# Fitting a nanobody to a pyrophosphokinase surface

How can a binder grip a surface where charged side chains lie among small hydrophobic patches? Covering the patches releases water, but any polar group buried along with them needs a new partner. This is the problem posed by a site, made largely of loops, on 2-amino-4-hydroxy-6-hydroxymethyldihydropteridine pyrophosphokinase, a folate biosynthesis enzyme, from Myxococcota.

Target sequence: MRVVIGLGTNLGDRLATMREAVRRIATFADVVSRSHVYETAPIGPDQPDYLNAAVLVEWRGTALDLLDELRRIEADLGRDREKEMRWGPRTMDLDMLWIDGLVVDEPRLSVPHPRMHERAFALAPLLDVAPEATNPRTNEHYTLPDGQTVTRSNRSL

Starting nanobody (VHH) sequence: QVQLQESGGGLEQPGGSLRLSCATSGVDFEIHHMGWYRQAPGKQRELVATFNPSGTEVYADFVEGRFTISRDNAKNTVYLQMNGLRPEDTAVYYCHAAVLDLRTNELASYWGQGTQVTVSS

Folding the sequences together gives this model.
Amino acid sequence: MRVVIGLGTNLGDRLATMREAVRRIATFADVVSRSHVYETAPIGPDQPDYLNAAVLVEWRGTALDLLDELRRIEADLGRDREKEMRWGPRTMDLDMLWIDGLVVDEPRLSVPHPRMHERAFALAPLLDVAPEATNPRTNEHYTLPDGQTVTRSNRSL
Amino acid sequence: QVQLQESGGGLEQPGGSLRLSCATSGVDFEIHHMGWYRQAPGKQRELVATFNPSGTEVYADFVEGRFTISRDNAKNTVYLQMNGLRPEDTAVYYCHAAVLDLRTNELASYWGQGTQVTVSS
Repeated sequence: MRVVIGLGTNLGDRLATMREAVRRIATFADVVSRSHVYETAPIGPDQPDYLNAAVLVEWRGTALDLLDELRRIEADLGRDREKEMRWGPRTMDLDMLWIDGLVVDEPRLSVPHPRMHERAFALAPLLDVAPEATNPRTNEHYTLPDGQTVTRSNRSL
Repeated sequence: QVQLQESGGGLEQPGGSLRLSCATSGVDFEIHHMGWYRQAPGKQRELVATFNPSGTEVYADFVEGRFTISRDNAKNTVYLQMNGLRPEDTAVYYCHAAVLDLRTNELASYWGQGTQVTVSS
């Protein structure tokens, strides 16, 4: 199945963390394409800017098996969603943004997120790697939402 | 401010051809994503063709090899060559672009006003 995985981080050397995440994903899935890197404003004061990117992968398992692999990478890179102590920095978020032609609605996983079409920080990298992407819930093609901007980094994955 | 202007629509016979243009105007910009969309009366807007950032062309299945997206970077113009036109291709054709401001690196969304394509039945 064709899956777009979103990457987000505001911890440490943010780009090095993203590149490491991509390298680990490549050990179990075929990385077909990589987005530009985007910057977004942090949540809360005294935080570094958040970086967002995406990769398109070919995956030969179930969506829940892929989720388990992604959570292992998050844990290994110091991300523990259960131990988040404050509005402070996070190490790495890996999210399934979109699966070509498939809706997943499980207690642990909802793909695509019902409001993803409203989020420029997710859509800009998604459209970099899957410009033809259609929301499988509505059959509408994704476009960058009007009235929002994202800042593209000069750095690449 | 960046503006997109479509042109080249019109009335055509089945099997005919049209070439749509989307001219981008403004200063200090780069077209990041670009797509052609269409909307027939009573239908939702649908993708026709697009580029990814690597320049790979992507087409909707209904195109069936009849249309070709292309660009002329010197003119900031993107084209849709439409061949083998059918009555079901009748729609308003829109260009949509994500455009990068080269001064700020901000990416923003723009739509053209649309150009009518009518293929007689």

All structures and binding outcomes here come from prediction, and none has been measured. Residues are numbered sequentially along each chain, not by an antibody scheme.

In the starting model, the nanobody's CDR1 meets target D128 and R152, CDR2 lies over target P131, and CDR3 pairs with the backbone of target V150 and R152. Framework residues rest against the target loop carrying E140, H141 and T143. Each variant is built from, and compared with, the best nanobody so far, called the current lead.

## 1. H to T at position 32

The variant with H to T at position 32 is predicted to bind far worse than the starting design. The original H32 packs against target H36 and R152 and hydrogen-bonds to target Y38, D128 and R152. The variant cannot be placed reliably, but threonine is probably too short to span these partners.

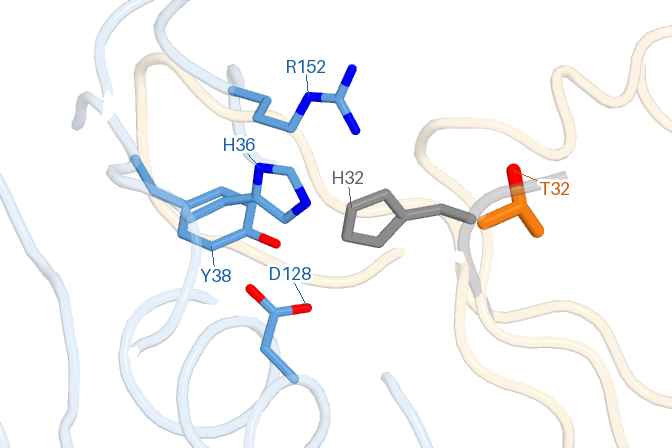
H to T at position 32, overlaid on the earlier pose, with the old side chain gray, the new one orange and target H36, Y38, D128 and R152 blue. Dashes in these pictures mark polar contacts in a single prediction; some don't hold up in repeat predictions, and the text doesn't count them.

## 2. H to N at position 33 and N to D at position 105

For H to N at position 33 with N to D at position 105, the result is a large loss in predicted binding. In the current lead, H33 touches target L127 and hydrogen-bonds to target D128, while N105 bonds backbone to backbone with target R152. No dependable pose emerges, and the loss cannot be assigned to either substitution.

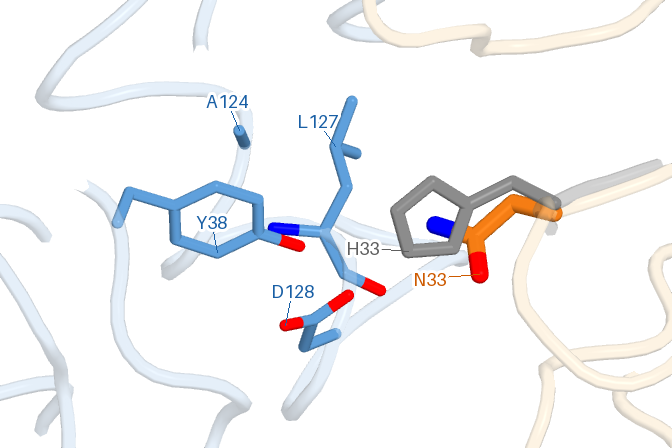
H to N at position 33, overlaid on the earlier pose near target Y38, A124, L127 and D128.

## 3. L to I at position 107 and S to G at position 109

With L to I at position 107 and S to G at position 109, the nanobody is modelled as a weaker binder. Its L107 originally nestles against target Y38, L144 and V150, and its S109 hydrogen-bonds to target D146 and the backbone of target L144. The new contacts are uncertain. Isoleucine's earlier branch may fit the patch poorly, or glycine may loosen the loop.

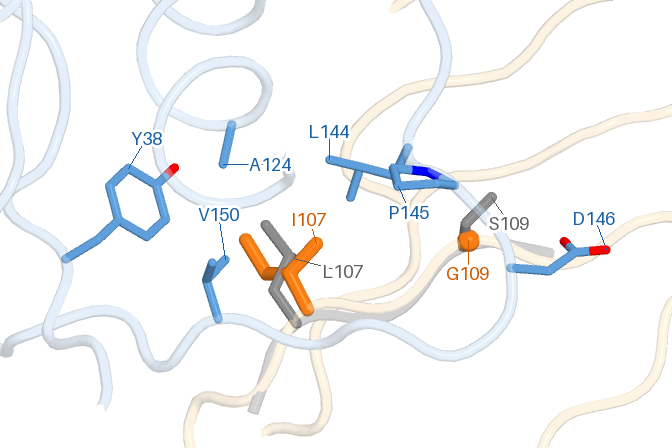
L to I at position 107 and S to G at position 109, beside target Y38, L144, D146 and V150.

## 4. F to V at position 51

The variant with F to V at position 51 shows far poorer predicted binding. Nanobody F51 only grazes target P131, and the variant has no trustworthy pose, so contacts do not explain the loss. The ring may support the shape of CDR2 from within.

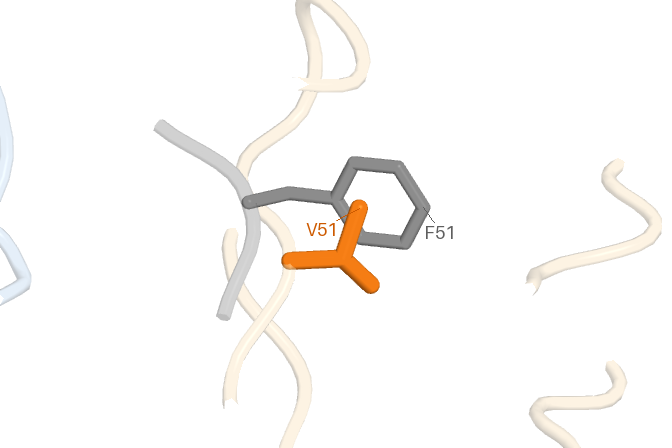
F to V at position 51, with no target residue close enough to draw.

## 5. H to F at position 32 and T to A at position 50

When H to F at position 32 and T to A at position 50 are introduced, predicted binding declines sharply. Phenylalanine keeps a ring but lacks the nitrogens that let H32 bond with polar target groups, while alanine trims a side chain resting on target P131. Either could matter in this unresolved complex, though both replacements of H32 fit a need for its hydrogen bonds.

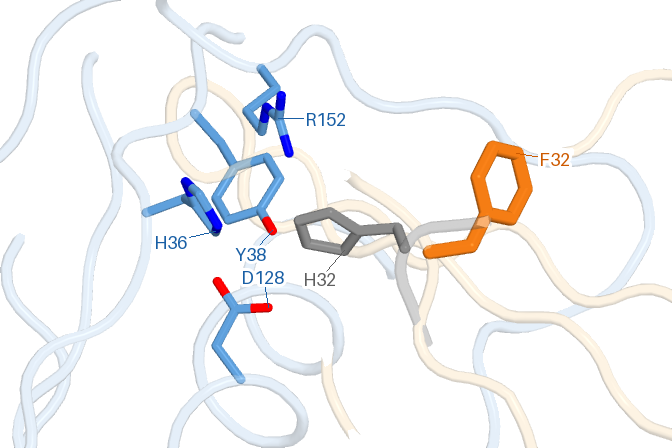
H to F at position 32, overlaid on the earlier pose among target H36, Y38, D128 and R152.

## 6. L to Y at position 100 and S to Q at position 109

Adding L to Y at position 100 and S to Q at position 109 is expected to make binding much weaker. The current lead sets L100 against target R152, and S109 against target L144 and D146. Both replacements are larger, so crowding is plausible, but there is no reliable pose to confirm it.

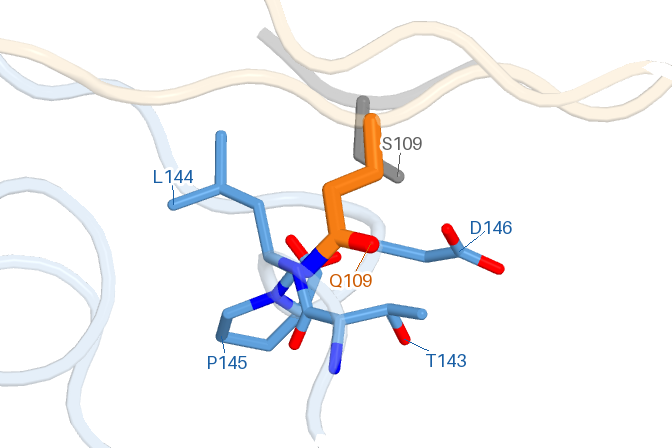
S to Q at position 109, overlaid on the earlier pose beside target T143, L144, P145 and D146.

## 7. L to V at position 100

The variant with L to V at position 100 is predicted to bind better than the current lead. Valine still lies against target R152. Elsewhere, nanobody V58 gains contact with target P131 and nanobody E106 with target T149, while nanobody H33 stops packing against target D128. The shorter side chain may let the interface settle differently. This variant becomes the current lead.

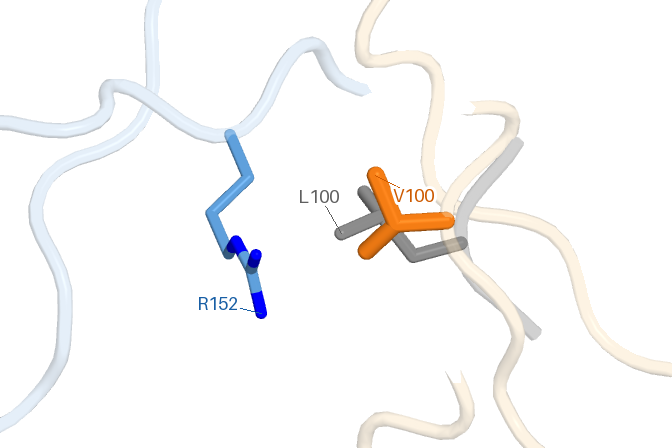
L to V at position 100, next to target R152.

## 8. V to L at position 58

For V to L at position 58, the result is a loss in predicted binding. Valine touches target P131 and E132, whereas leucine keeps only E132. Target P131 also loses nanobody T50 and gains nanobody P53 as a neighbour, suggesting that the extra length shifts CDR2 unfavorably.

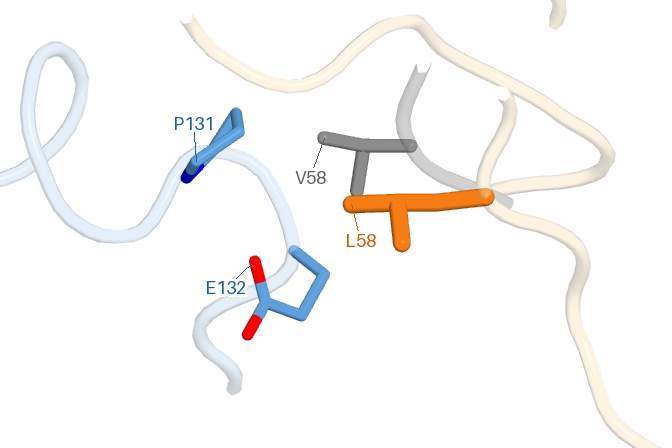
V to L at position 58, beside target P131 and E132.

## 9. P to V at position 53 and E to R at position 106

With P to V at position 53 and E to R at position 106, the nanobody is modelled as about equally effective at binding. Its P53 touches target H36 and D128; valine gives up H36 but adds a backbone hydrogen bond to D128. Arginine keeps the contact with target T149 and adds a hydrogen bond there. The new bonds may merely replace bonds to water, and neither substitution is kept.

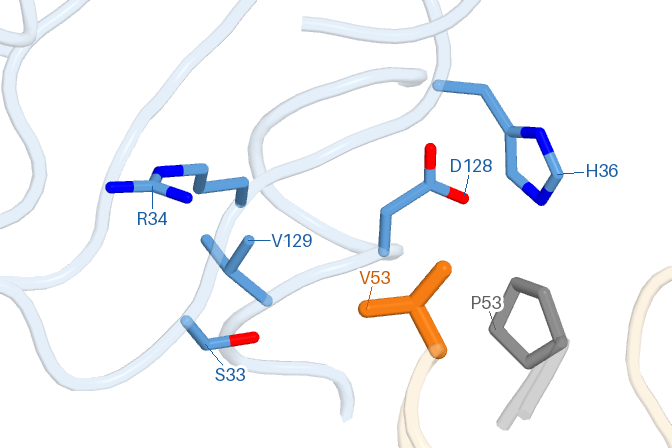
P to V at position 53, near target R34, H36 and D128.

## 10. H to N at position 33 and P to S at position 53

The variant with H to N at position 33 and P to S at position 53 shows far better predicted binding. Nanobody H33 gives up its hydrogen bond to target D128, and N33 finds no lasting partner. Meanwhile, S53 trades proline's packing for its own hydrogen bond to that aspartate.

A small hydroxyl may serve the carboxylate better, although the two effects are not separated. N33 also appears in variant 2, so its value may depend on the surrounding sequence. Both substitutions are carried forward.

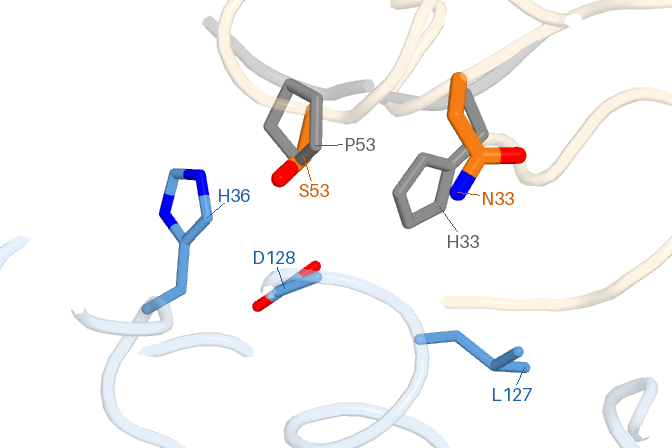
P to S at position 53 and H to N at position 33, with target H36, L127 and D128.

## 11. V to Y at position 58

When V to Y at position 58 enters the current lead, predicted binding declines. Valine now contacts only target P131, and tyrosine reaches target E132 as well. However, nanobody S53 switches its hydrogen bond from target D128 to target H36. The bulky ring may gain local contact at the expense of a more useful interaction.

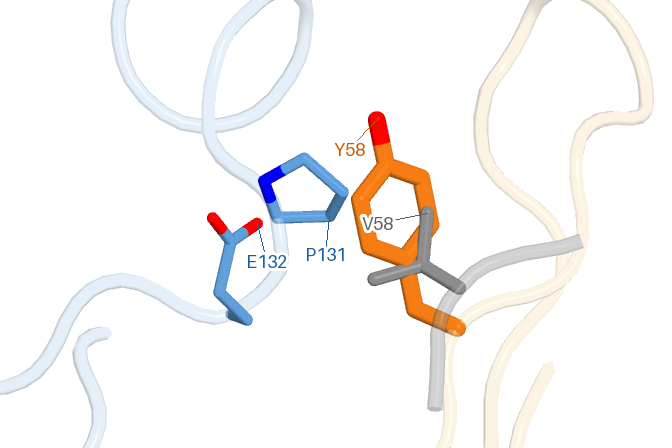
V to Y at position 58, beside target P131 and E132.

## 12. A to N at position 98 and S to A at position 109

Adding A to N at position 98 and S to A at position 109 is expected to make binding tighter. Nanobody A98 has no persistent target contact, but N98 reaches target L144. Nanobody S109 by now only packs against that leucine, and A109 scarcely meets it. The pair may cover target L144 from a better angle, and both join the current lead.

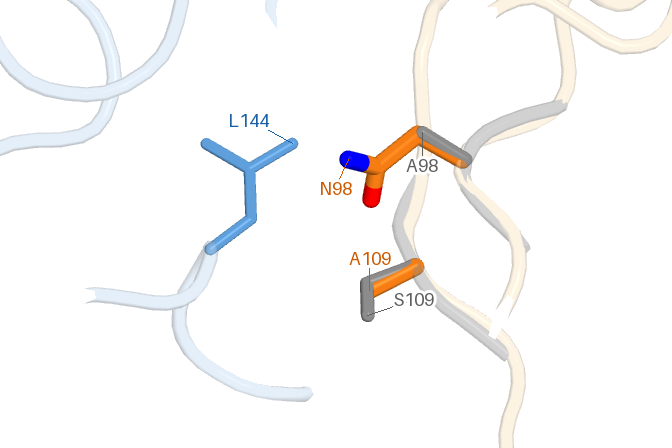
S to A at position 109 and A to N at position 98, around target L144.

## 13. S to R at position 53 and E to D at position 106

The variant with S to R at position 53 and E to D at position 106 is predicted to bind far worse. Arginine replaces serine's hydrogen bond to target D128 with a salt bridge, touches target H36 and bonds to the backbone of target R34. Aspartate exchanges packing against target T149 for a hydrogen bond to target T151.

These contacts look attractive, but nanobody V58 slips from target P131 to E132, and nanobody Q44 loses its bond to the backbone of target T138. Accommodating the pair may displace the wider interface.

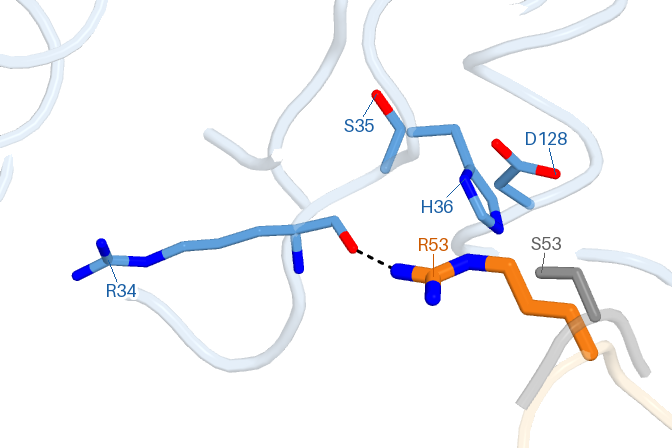
S to R at position 53, with target R34, S35, H36 and D128.

## 14. N to A at position 98 and V to I at position 100

For N to A at position 98 with V to I at position 100, the result is a loss in computed binding. Alanine largely withdraws from target L144, while isoleucine keeps valine's contact with target R152. Having alanine at both 98 and 109 may leave the leucine poorly covered, though extra bulk at 100 could also contribute.

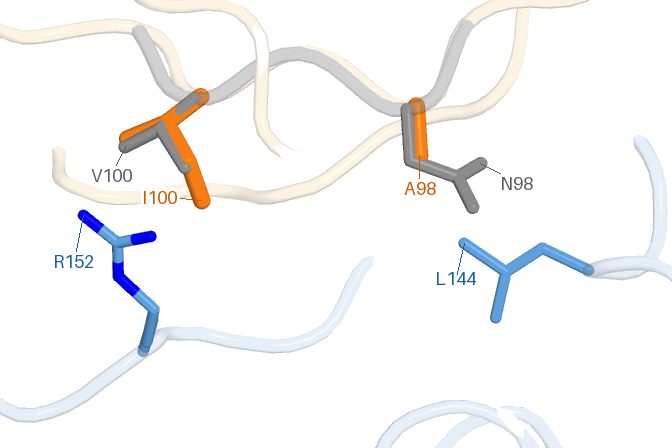
V to I at position 100 and N to A at position 98, with target L144 and R152.

## 15. V to K at position 58

With V to K at position 58, the nanobody is modelled as a much weaker binder. Lysine might seem a natural partner for target E132, yet it only brushes that residue and target P131. Valine's packing is lost, as is the bond from nanobody S53 to target D128. Again, a longer side chain appears to unsettle CDR2.

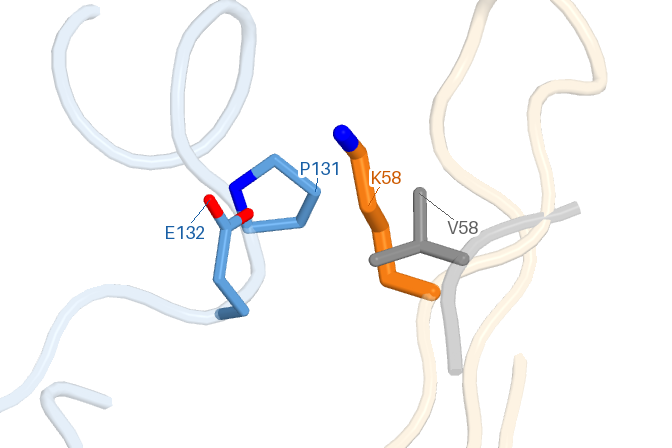
V to K at position 58, beside target P131 and E132.

## 16. T to L at position 50

The variant with T to L at position 50 shows essentially unchanged predicted binding. Leucine rests on target P131 as threonine does, while nanobody N52 loses its contact there. The hydroxyl seems dispensable, but the current lead keeps T50.

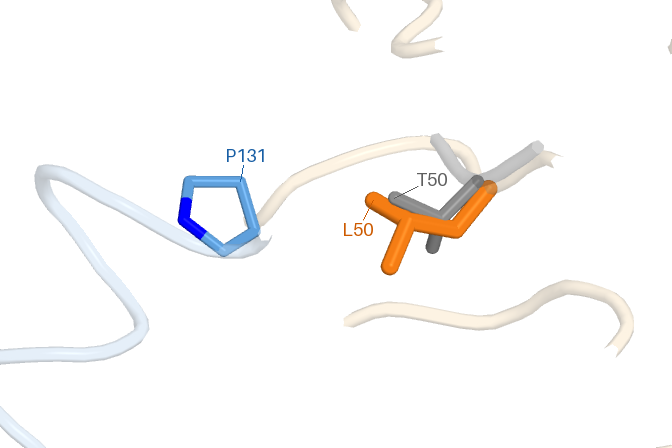
T to L at position 50, next to target P131.

## 17. S to E at position 53 and N to Q at position 105

When S to E at position 53 and N to Q at position 105 are introduced, predicted binding declines. Glutamine preserves the backbone bond to target R152. Glutamate hydrogen-bonds to target H36 instead of target D128, while lying against both. Repulsion between the carboxylates is a plausible cause, though this pairing does not isolate it.

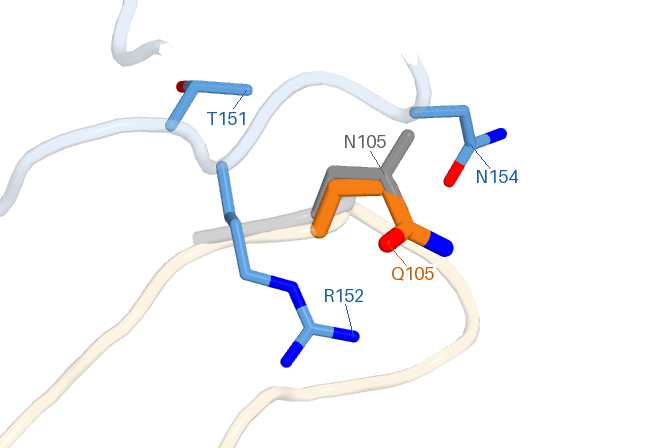
N to Q at position 105, near target T151, R152 and N154.

## The resulting design

The best design is variant 12, predicted to bind far better than the start, with a confidently modelled interface. It carries H to N at position 33, P to S at position 53, A to N at position 98, L to V at position 100 and S to A at position 109.

Final sequence: QVQLQESGGGLEQPGGSLRLSCATSGVDFEIHNMGWYRQAPGKQRELVATFNSSGTEVYADFVEGRFTISRDNAKNTVYLQMNGLRPEDTAVYYCHANVVDLRTNELAAYWGQGTQVTVSS

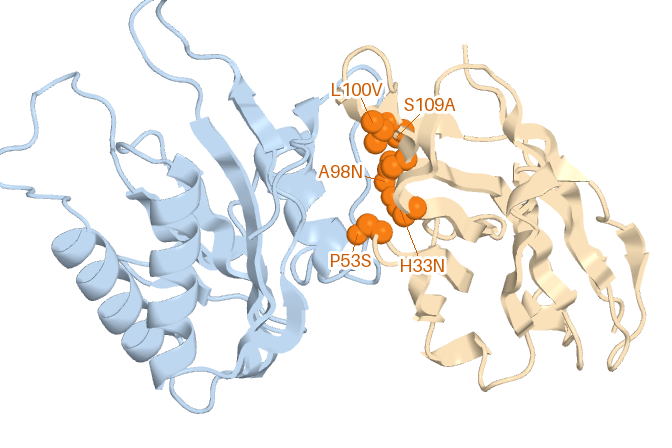
The final complex, with the target pale blue, the nanobody pale orange and side chains that differ from the start as orange spheres.

## What this target wants from a binder

The predictions favor a precisely fitted polar cluster: histidine at nanobody position 32 to bond with target Y38, D128 and R152, and serine at 53, alongside asparagine at 33, to offer target D128 a small donor. Nanobody E30 adds a salt bridge to target R152, though no variant tests it.

Nearby, they favor compact packing, with valine at 58 against target P131, valine at 100 against target R152, and asparagine at 98, paired with alanine at 109, against target L144. Position 50 accepts threonine or leucine. The best model also retains nanobody L107 on the hydrophobic patch, backbone pairing through 105 and 107, and untested framework contacts from Y37, Q44, L47 and W111.

The predictions argue against replacing nanobody H32, shrinking F51 or enlarging V58. Less directly, the paired substitutions discourage long charged residues at 53 and extra bulk at 100. Here, a new contact appears worthwhile only if the rest of the interface stays well seated.